Engineer: What is the target?

Analyst: A STAS domain-containing protein from Actinomycetes, possibly just one domain of it. The site combines helical surface with neighbouring loops.

Engineer: The target sequence is MNTELTLDQTRSDDGALALAATGEIDLSNVGIFTAGLEAALRQTGDVLTVDLTEVNYLDSAAINALFLHADQIRIVANRLLNAILTLSGLADLVPVDIVGGSPT

The starting binder, a nanobody, is QVQLQESGGGLVQAGGSLRLSCAASGNISNIYGTGWYRQAPGKEREFVASIRDGGIISYADSVKGRFTISRDNAKNTVYLQMNSLKPEDTAVYYCAVLRRLPGRPGGLYLYWGQGTQVTVSS

Backbone model:
């Protein structure tokens, strides 16, 4: 039984394509994620926004999938993923924006 | 289980220095990376510095040139040397470890310490 993952393509106000993921990304479903990522990359000539704001978990397979496309993507994520993205080293290669909470 | 113990926090005047330690114990095999995060009152916890497998080091822009992360593998301890401290550096500093689980392909686990207070007076 595969971990639940939903993928959706969206457009921002400026027309930029984003791939939005919901759920968890791990070894059981990373093939689906990778296929969705590559399909979205074929539809854009620019950097793809990978929207992980509704993702609660990434394992090492998910991290490796993102590394393979590091020069073609940027990431938007929630604060649950901040330490995973920074401690894995992905944030060194990929622009990462953490959303969902700047209480000032 | 991984246990993390931070130490070395305290009160220091602006321009001063502190050295934080994060000692790891328990099941500490397969560490993917160790890092420091900080949280000031009313703010989000933010990344400060990391040291990862292979000795790869990263810093937040706000601390580059002032903070140095290092590791002593014999003691399973990661250090954060903080120089030229500013009142803006006042926060609780947390150590975090990302560990790859043996026996669960792909598994990653994140562990946090309890935090150590750093207060920089003007």
């Amino acid at each position: 039984m595969n971990t639940e993952l939903t993928l959706d393509q969206t457009r921002s106000d400026d027309g930029a394509l984003a791939l939005a993921a919901t759920g968890e990304i791990d070894l059981s479903n990373v093939g689906i994620f990778t296929a969705g990522l590559e399909a979205a990359l074929r539809q854009t000539g620019d950097v793809l926004t990978v929207d992980l704001t509704e993702v609660n978990y990434l394992d090492s397979a998910a991290i490796n999938a993102l590394f393979l496309h590091a020069d073609q993507i940027r990431i938007v994520a929630n604060r649950l993923l901040n330490a995973i993205l920074t401690l894995s080293g992905l944030a060194d290669l990929v622009p990462v924006d953490i959303v969902g909470g700047s209480p000032t | 289980q991984v246990q993390l113990q931070e130490s070395g926090g305290g009160l220091v005047q602006a321009g001063g220095s502190l050295r934080l330690s994060c000692a790891a114990s328990g099941n500490i095999s397969n560490i993917y990376g160790t890092g420091w995060y900080r949280q000031a009152p009313g703010k989000e916890r933010e990344f400060v510095a990391s040291i990862r497998d292979g000795g790869i080091i990263s810093y937040a822009d706000s601390v580059k040139g002032r903070f140095t992360i290092s590791r002593d593998n014999a003691k399973n301890t990661v250090y954060l040397q903080m120089n030229s401290l500013k009142p803006e550096d006042t926060a609780v500093y947390y150590c975090a470890v990302l560990r790859r689980l043996p026996g669960r392909p792909g598994g990653l686990y994140l562990y946090w310490g309890q935090g150590t207070q750093v207060t920089v007076s003007s």

Numbering runs sequentially along each chain, not by an antibody scheme. How do they meet?

Analyst: Every structure and outcome here is a computed prediction, not a laboratory measurement. The binder's framework rests on target Arg79, Ala83 and Thr86. CDR1 touches target Ser88, CDR2 pairs with Asp92, and CDR3 covers Leu87 and the stretch from Tyr57 to Ser60. Each mutant is made from the best design so far, the incumbent, and compared with it.

Engineer: After Ser50→Ile in CDR2 and Gly107→Leu in CDR3, does the binder attach better?

Analyst: No, it is predicted to attach far less well. Ser50 grazes target Thr86 and Leu87, and Gly107 grazes target Tyr57 and Asp59. The mutant has no reliable placement, so we cannot tell which larger side chain is responsible.

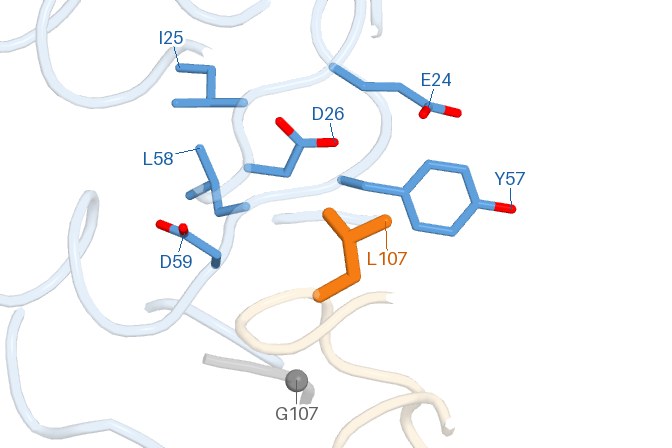
Gly107→Leu near target Tyr57, Leu58 and Asp59, with the old side chain gray, the new one orange and target residues blue. Each close-up shows one of several predicted models, with close polar atoms joined by dashes; only those that persist from model to model count as bonds in the text.

Engineer: Do Ser50→Tyr and CDR3's Gly106→His compromise recognition?

Analyst: Yes, predicted recognition suffers badly. Tyr50 packs against target Thr86 and Leu87 and hydrogen-bonds to Asp92. His106 keeps glycine's backbone bonds to target Ser60, bonds to it further, and touches Leu27, Asp59 and Ala61. These added contacts leave the loss unexplained.

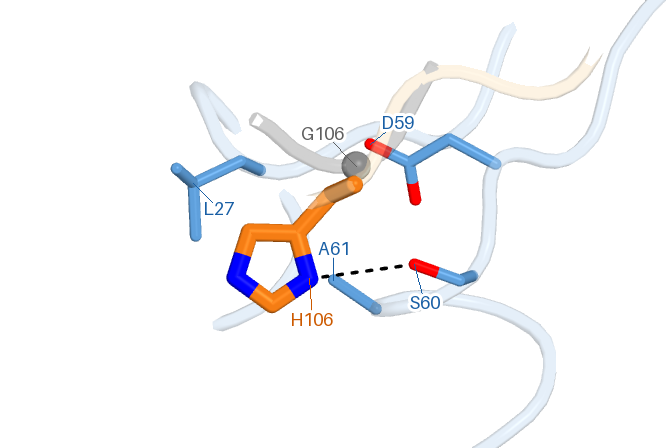
Gly106→His beside target Leu27, Asp59, Ser60 and Ala61.

Engineer: With Tyr32→Trp and Gly35→Leu in CDR1, plus Leu108→Val in CDR3, is the mutant tighter or looser?

Analyst: Much looser in the model, with no dependable pose. In the incumbent, Tyr32 lies against target Ser88, Gly35 skims Leu87, and Leu108 packs against Asp59 and Ser60. Crowding in CDR1 or valine's shorter reach could be involved.

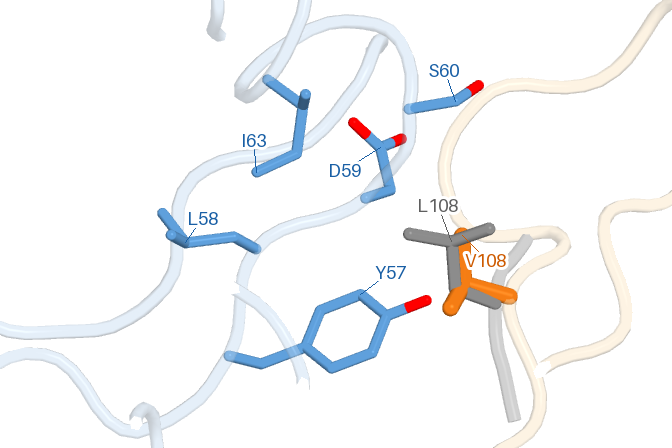
Leu108→Val, laid onto the incumbent's pose, near target Tyr57, Asp59 and Ser60.

Engineer: Up, down or flat after Ser50→Asp and Arg52→Lys in CDR2, with Leu110→Gly in CDR3?

Analyst: Predicted binding is sharply down, and the pose is uncertain. Arg52 has a salt bridge to target Asp92, which lysine may not reproduce despite its charge. Asp50 brings negative charge near target Leu87, and glycine removes the side chain covering target Ala83. Any could matter.

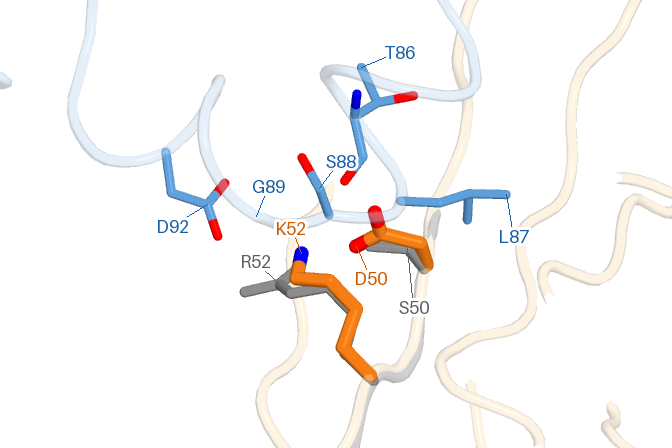
Arg52→Lys and Ser50→Asp, laid onto the incumbent's pose, near target Leu87 and Asp92.

Engineer: Do Gly33→Ala in CDR1 and Gly54→Asn in CDR2 tighten or loosen the complex?

Analyst: They tighten the modelled complex, and this mutant becomes the incumbent. Ala33's methyl group packs against target Leu87, which glycine only brushes. Position 54 has no lasting contact either way. Binder Ser50 also gains a hydrogen bond to target Leu87's backbone, while Arg52 stops packing there. Better hydrophobic cover is a plausible cause, though neither change is isolated.

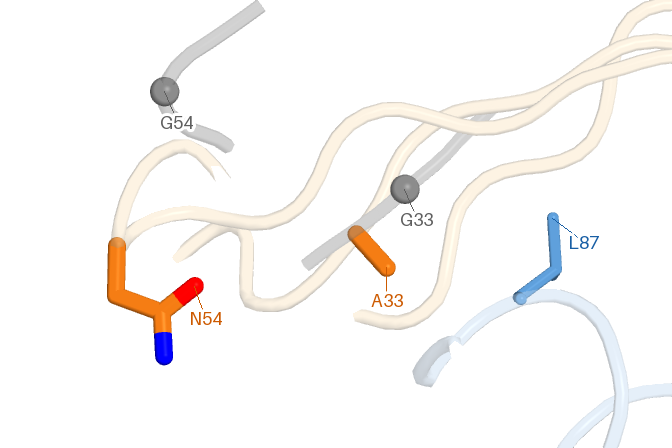
Gly33→Ala and Gly54→Asn, with target Leu87.

Engineer: How would you classify the mutant with Tyr32→Leu, CDR2's Asp53→Trp and CDR3's Arg100→Leu?

Analyst: Strongly affinity-reducing, by prediction. Tyr32 now lies against target Ser60 and Ser88, and leucine keeps neither contact. Positions 53 and 100 hold no steady contact before or after. Losing the ring may matter, as may replacing charged residues with greasy ones that find no partner.

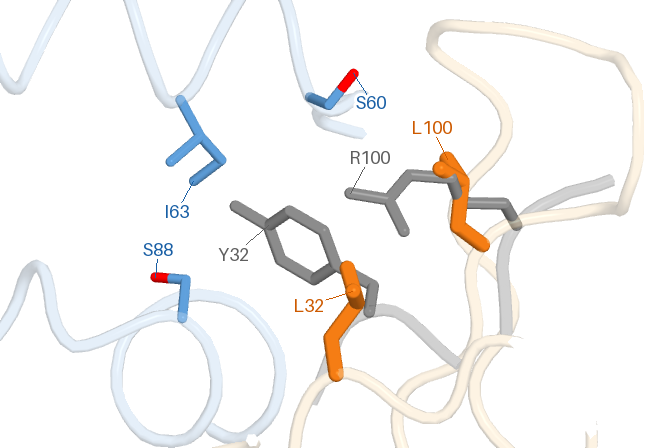
Tyr32→Leu and Arg100→Leu, with target Ser60, Ile63 and Ser88.

Engineer: Does the binder attach better after Asn30→Gly in CDR1 and Leu108→Trp?

Analyst: No, it is expected to attach less well. Position 30 stays off the interface. Trp108 keeps the backbone bond to target Tyr57 and the contact with Ser60, but trades Ile84 for Asp59. In this mutant, the large ring appears to find little extra surface.

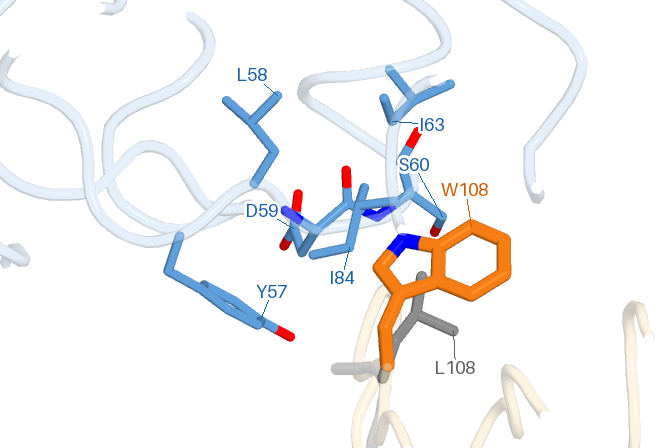
Leu108→Trp near target Tyr57, Asp59, Ser60 and Ile84.

Engineer: Is recognition compromised by Ser50→Asp, Arg52→Asn and CDR3's Pro105→Val?

Analyst: Yes, severely in the prediction, which finds no settled pose. The incumbent's Ser50 hydrogen-bonds to the target backbone at Thr86 and Leu87, and Arg52 does so at Ser88. Aspartate lacks serine's donor group, and asparagine lacks arginine's reach. Pro105 hardly meets target Leu27 and Asp59, but may shape the loop.

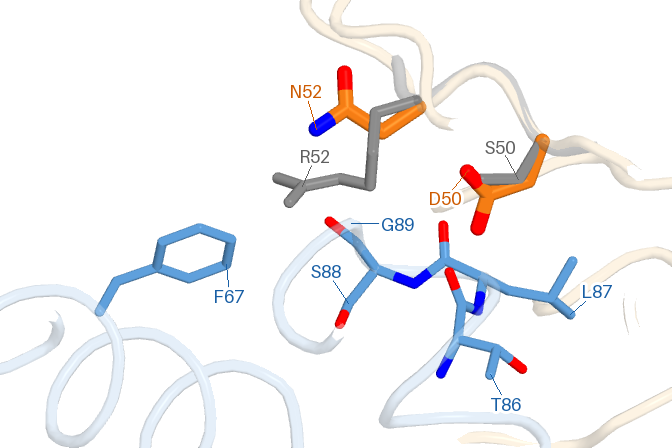
Ser50→Asp and Arg52→Asn, laid onto the incumbent's pose, near target Thr86, Leu87 and Ser88.

Engineer: Tighter or looser with Pro105→Lys and Leu108→Tyr?

Analyst: Far looser, as computed, with no trustworthy placement. Lysine removes proline's backbone restraint, while tyrosine puts a hydroxyl-tipped ring where leucine meets target Ser60 and Ile84. Either might unsettle CDR3.

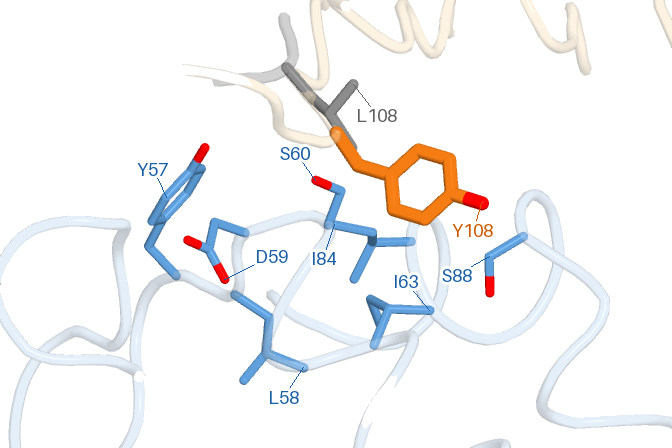
Leu108→Tyr near target Tyr57, Ser60 and Ile84.

Engineer: Which way does binding go after Ile56→Ala in CDR2 and Leu110→Ala?

Analyst: Steeply down in the model. Ile56's faint contacts with target Phe67, Ser88 and Gly89 disappear, and Ala110 scarcely reaches target Ala83, which leucine covers. Both changes remove hydrophobic bulk, probably leaving a poorer fit.

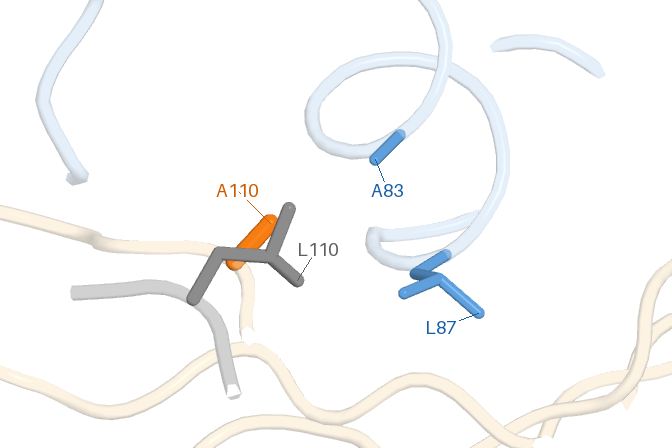
Leu110→Ala, with target Ala83 and Leu87.

Engineer: Do Ala96→Val, Gly106→Ser and Leu108→Trp, all in CDR3, tighten or loosen the complex?

Analyst: They tighten the predicted complex, and all pass into the new incumbent. Val96 packs against target Leu87, which alanine only skims. Ser106 keeps the backbone bonds to target Ser60 and adds contact with Asp59 and Ala61. Trp108 retains leucine's contacts, spreads onto target Tyr57, Asp59, Ile63 and Ser88, and hydrogen-bonds to Leu58's backbone. Tryptophan was also in an earlier losing mutant, so its fit seems to depend on the accompanying changes.

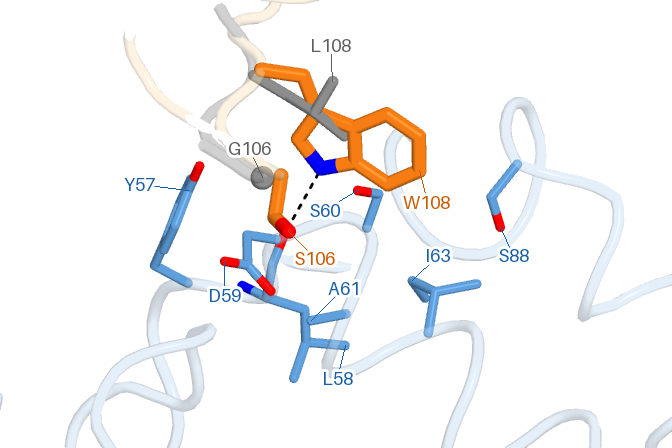
Leu108→Trp and Gly106→Ser against target Tyr57, Leu58, Asp59, Ser60 and Ile63.

Engineer: Classify the mutant with Arg52→Asp, Ser106→Arg and Trp108→Leu.

Analyst: Its predicted affinity is greatly reduced, and its pose is unresolved. Arg52 bridges to target Asp92, which aspartate would repel. Arg106 may crowd target Ser60, and leucine cannot span tryptophan's patch. Earlier incumbents carry Leu108, so that change alone is an unlikely explanation for losing the pose.

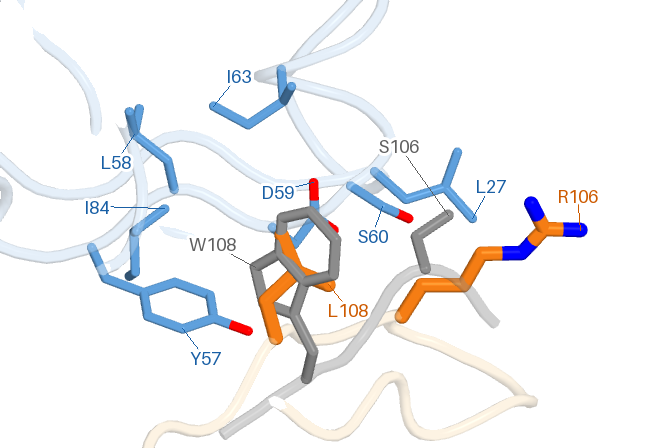
Trp108→Leu and Ser106→Arg, laid onto the incumbent's pose, near target Tyr57, Asp59 and Ser60.

Engineer: Does it attach better with Tyr32→Trp and Ser106→Asp?

Analyst: No, modelled attachment is much poorer. Trp32 preserves tyrosine's contacts with target Ser88 and adds a bond to Leu87's backbone. Asp106 loses the packing against target Asp59 and Ala61 and the backbone-to-backbone bond with Ser60. Repulsion from target Asp59 is plausible, though Trp32 could contribute.

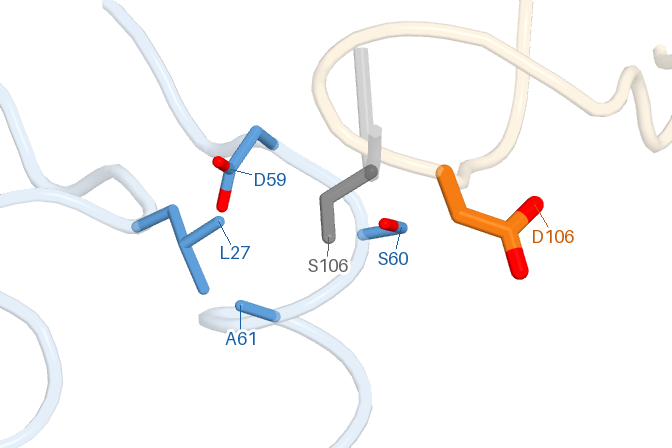
Ser106→Asp beside target Asp59, Ser60 and Ala61.

Engineer: Do Ser50→Asp and Trp108→Tyr compromise recognition?

Analyst: Yes, heavily by prediction, with no clear docking position. Asp50 puts a charge where serine brushes hydrophobic target Leu87. Tyrosine lacks the indole nitrogen that presumably bonds to target Leu58's backbone. Both residues appear in earlier mutants without a reliable pose, so neither can be singled out.

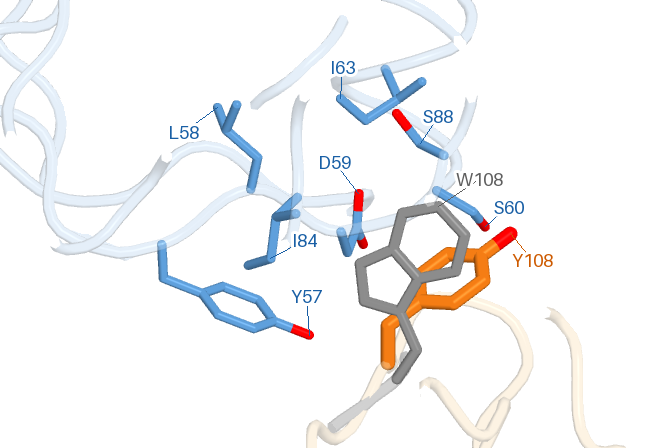
Trp108→Tyr, laid onto the incumbent's pose, near target Tyr57, Leu58, Ser60 and Ile63.

Engineer: Is the mutant with Asn30→Gly and CDR3's Tyr109→Ala tighter or looser?

Analyst: Tighter in the model, so it takes over as incumbent. Neither position touches the target steadily, before or after. Elsewhere, binder Arg104 gains a salt bridge to target Asp26, while Trp108 lets go of target Ile84 and Glu44 of target Gly101. A shift in CDR3 might explain the gain, but that is indirect inference, and Gly30 also appears in a losing mutant.

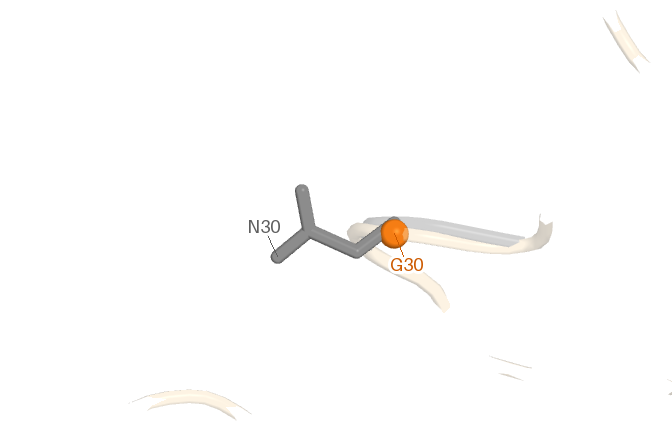
Asn30→Gly, with no target residue close enough to draw.

Engineer: Up, down or flat after Val96→Phe, Ser106→His and Trp108→Tyr?

Analyst: Far down, as predicted, with no firm pose. Phenylalanine may overfill valine's place against target Leu87. Histidine adds bulk where serine bonds to target Ser60, and tyrosine replaces tryptophan's broad contact around target Tyr57. Their effects cannot be separated.

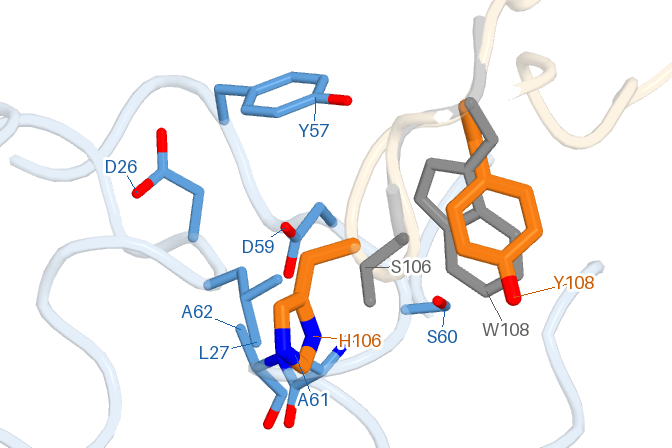
Trp108→Tyr and Ser106→His, laid onto the incumbent's pose, near target Tyr57, Asp59 and Ser60.

Engineer: Do Gly35→Lys and CDR3's Leu98→Phe tighten or loosen the complex?

Analyst: They loosen the computed complex greatly, leaving its arrangement uncertain. Gly35 skims target Leu87 and Leu98 packs against it. A buried charge or a wider ring could each spoil that hydrophobic fit.

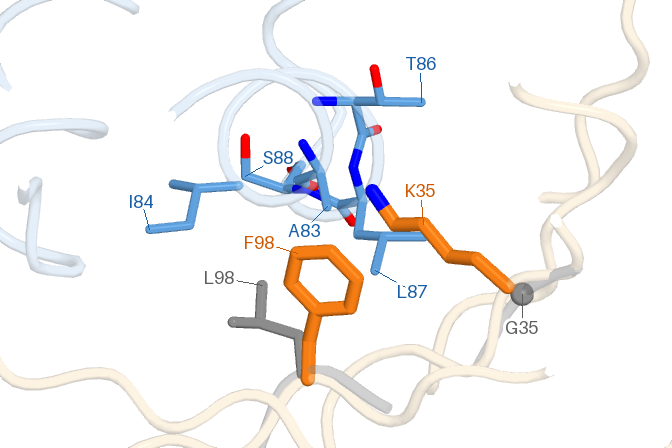
Leu98→Phe and Gly35→Lys, laid onto the incumbent's pose, near target Ile84 and Leu87.

Engineer: Which design is best overall?

Analyst: The one carrying Asn30→Gly, Gly33→Ala, Gly54→Asn, Ala96→Val, Gly106→Ser, Leu108→Trp and Tyr109→Ala. It is predicted to bind far better than the start, with a confidently modelled interface.

Its sequence is QVQLQESGGGLVQAGGSLRLSCAASGNISGIYATGWYRQAPGKEREFVASIRDNGIISYADSVKGRFTISRDNAKNTVYLQMNSLKPEDTAVYYCVVLRRLPGRPSGWALYWGQGTQVTVSS

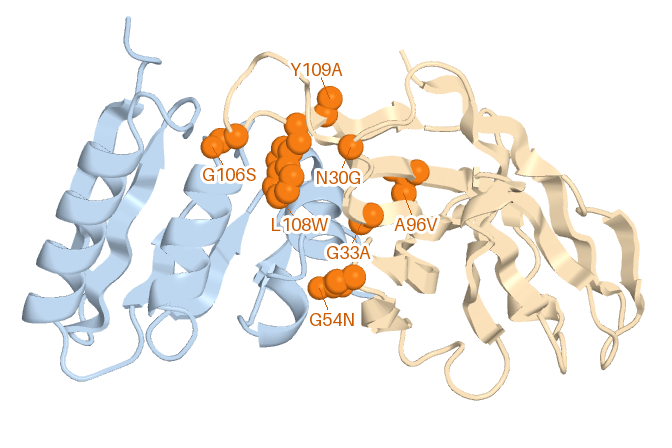
The final complex, with the target pale blue, the binder pale orange and side chains that differ from the start as orange spheres.

Engineer: What does this target want from a binder?

Analyst: The predictions favor modest hydrophobic side chains around target Leu87, namely binder Ala33, Val96 and Leu98, with small Gly35 and Ser50 nearby. Along target Tyr57 to Ile63, they favor small Ser106 bonding through its backbone, together with Trp108's broad ring. Binder Leu110 covers target Ala83 and Ile84, and Tyr32 meets target Ser88.

In the framework, Tyr37 bonds to target Asn82, Phe47 rests on target Thr86 and Trp112 on target Ala83. Opposite charges complete the interface: binder Arg52, helped by Ser58, pairs with target Asp92, binder Arg104 with target Asp26, and binder Glu44 with target Arg79.

The predictions disfavor bulk or charge at binder positions 35, 50 and 106, tyrosine at 108, replacing Tyr32, Arg52 or Pro105, and shrinking Leu110. Every mutant combines changes, so these preferences are inferred from combinations.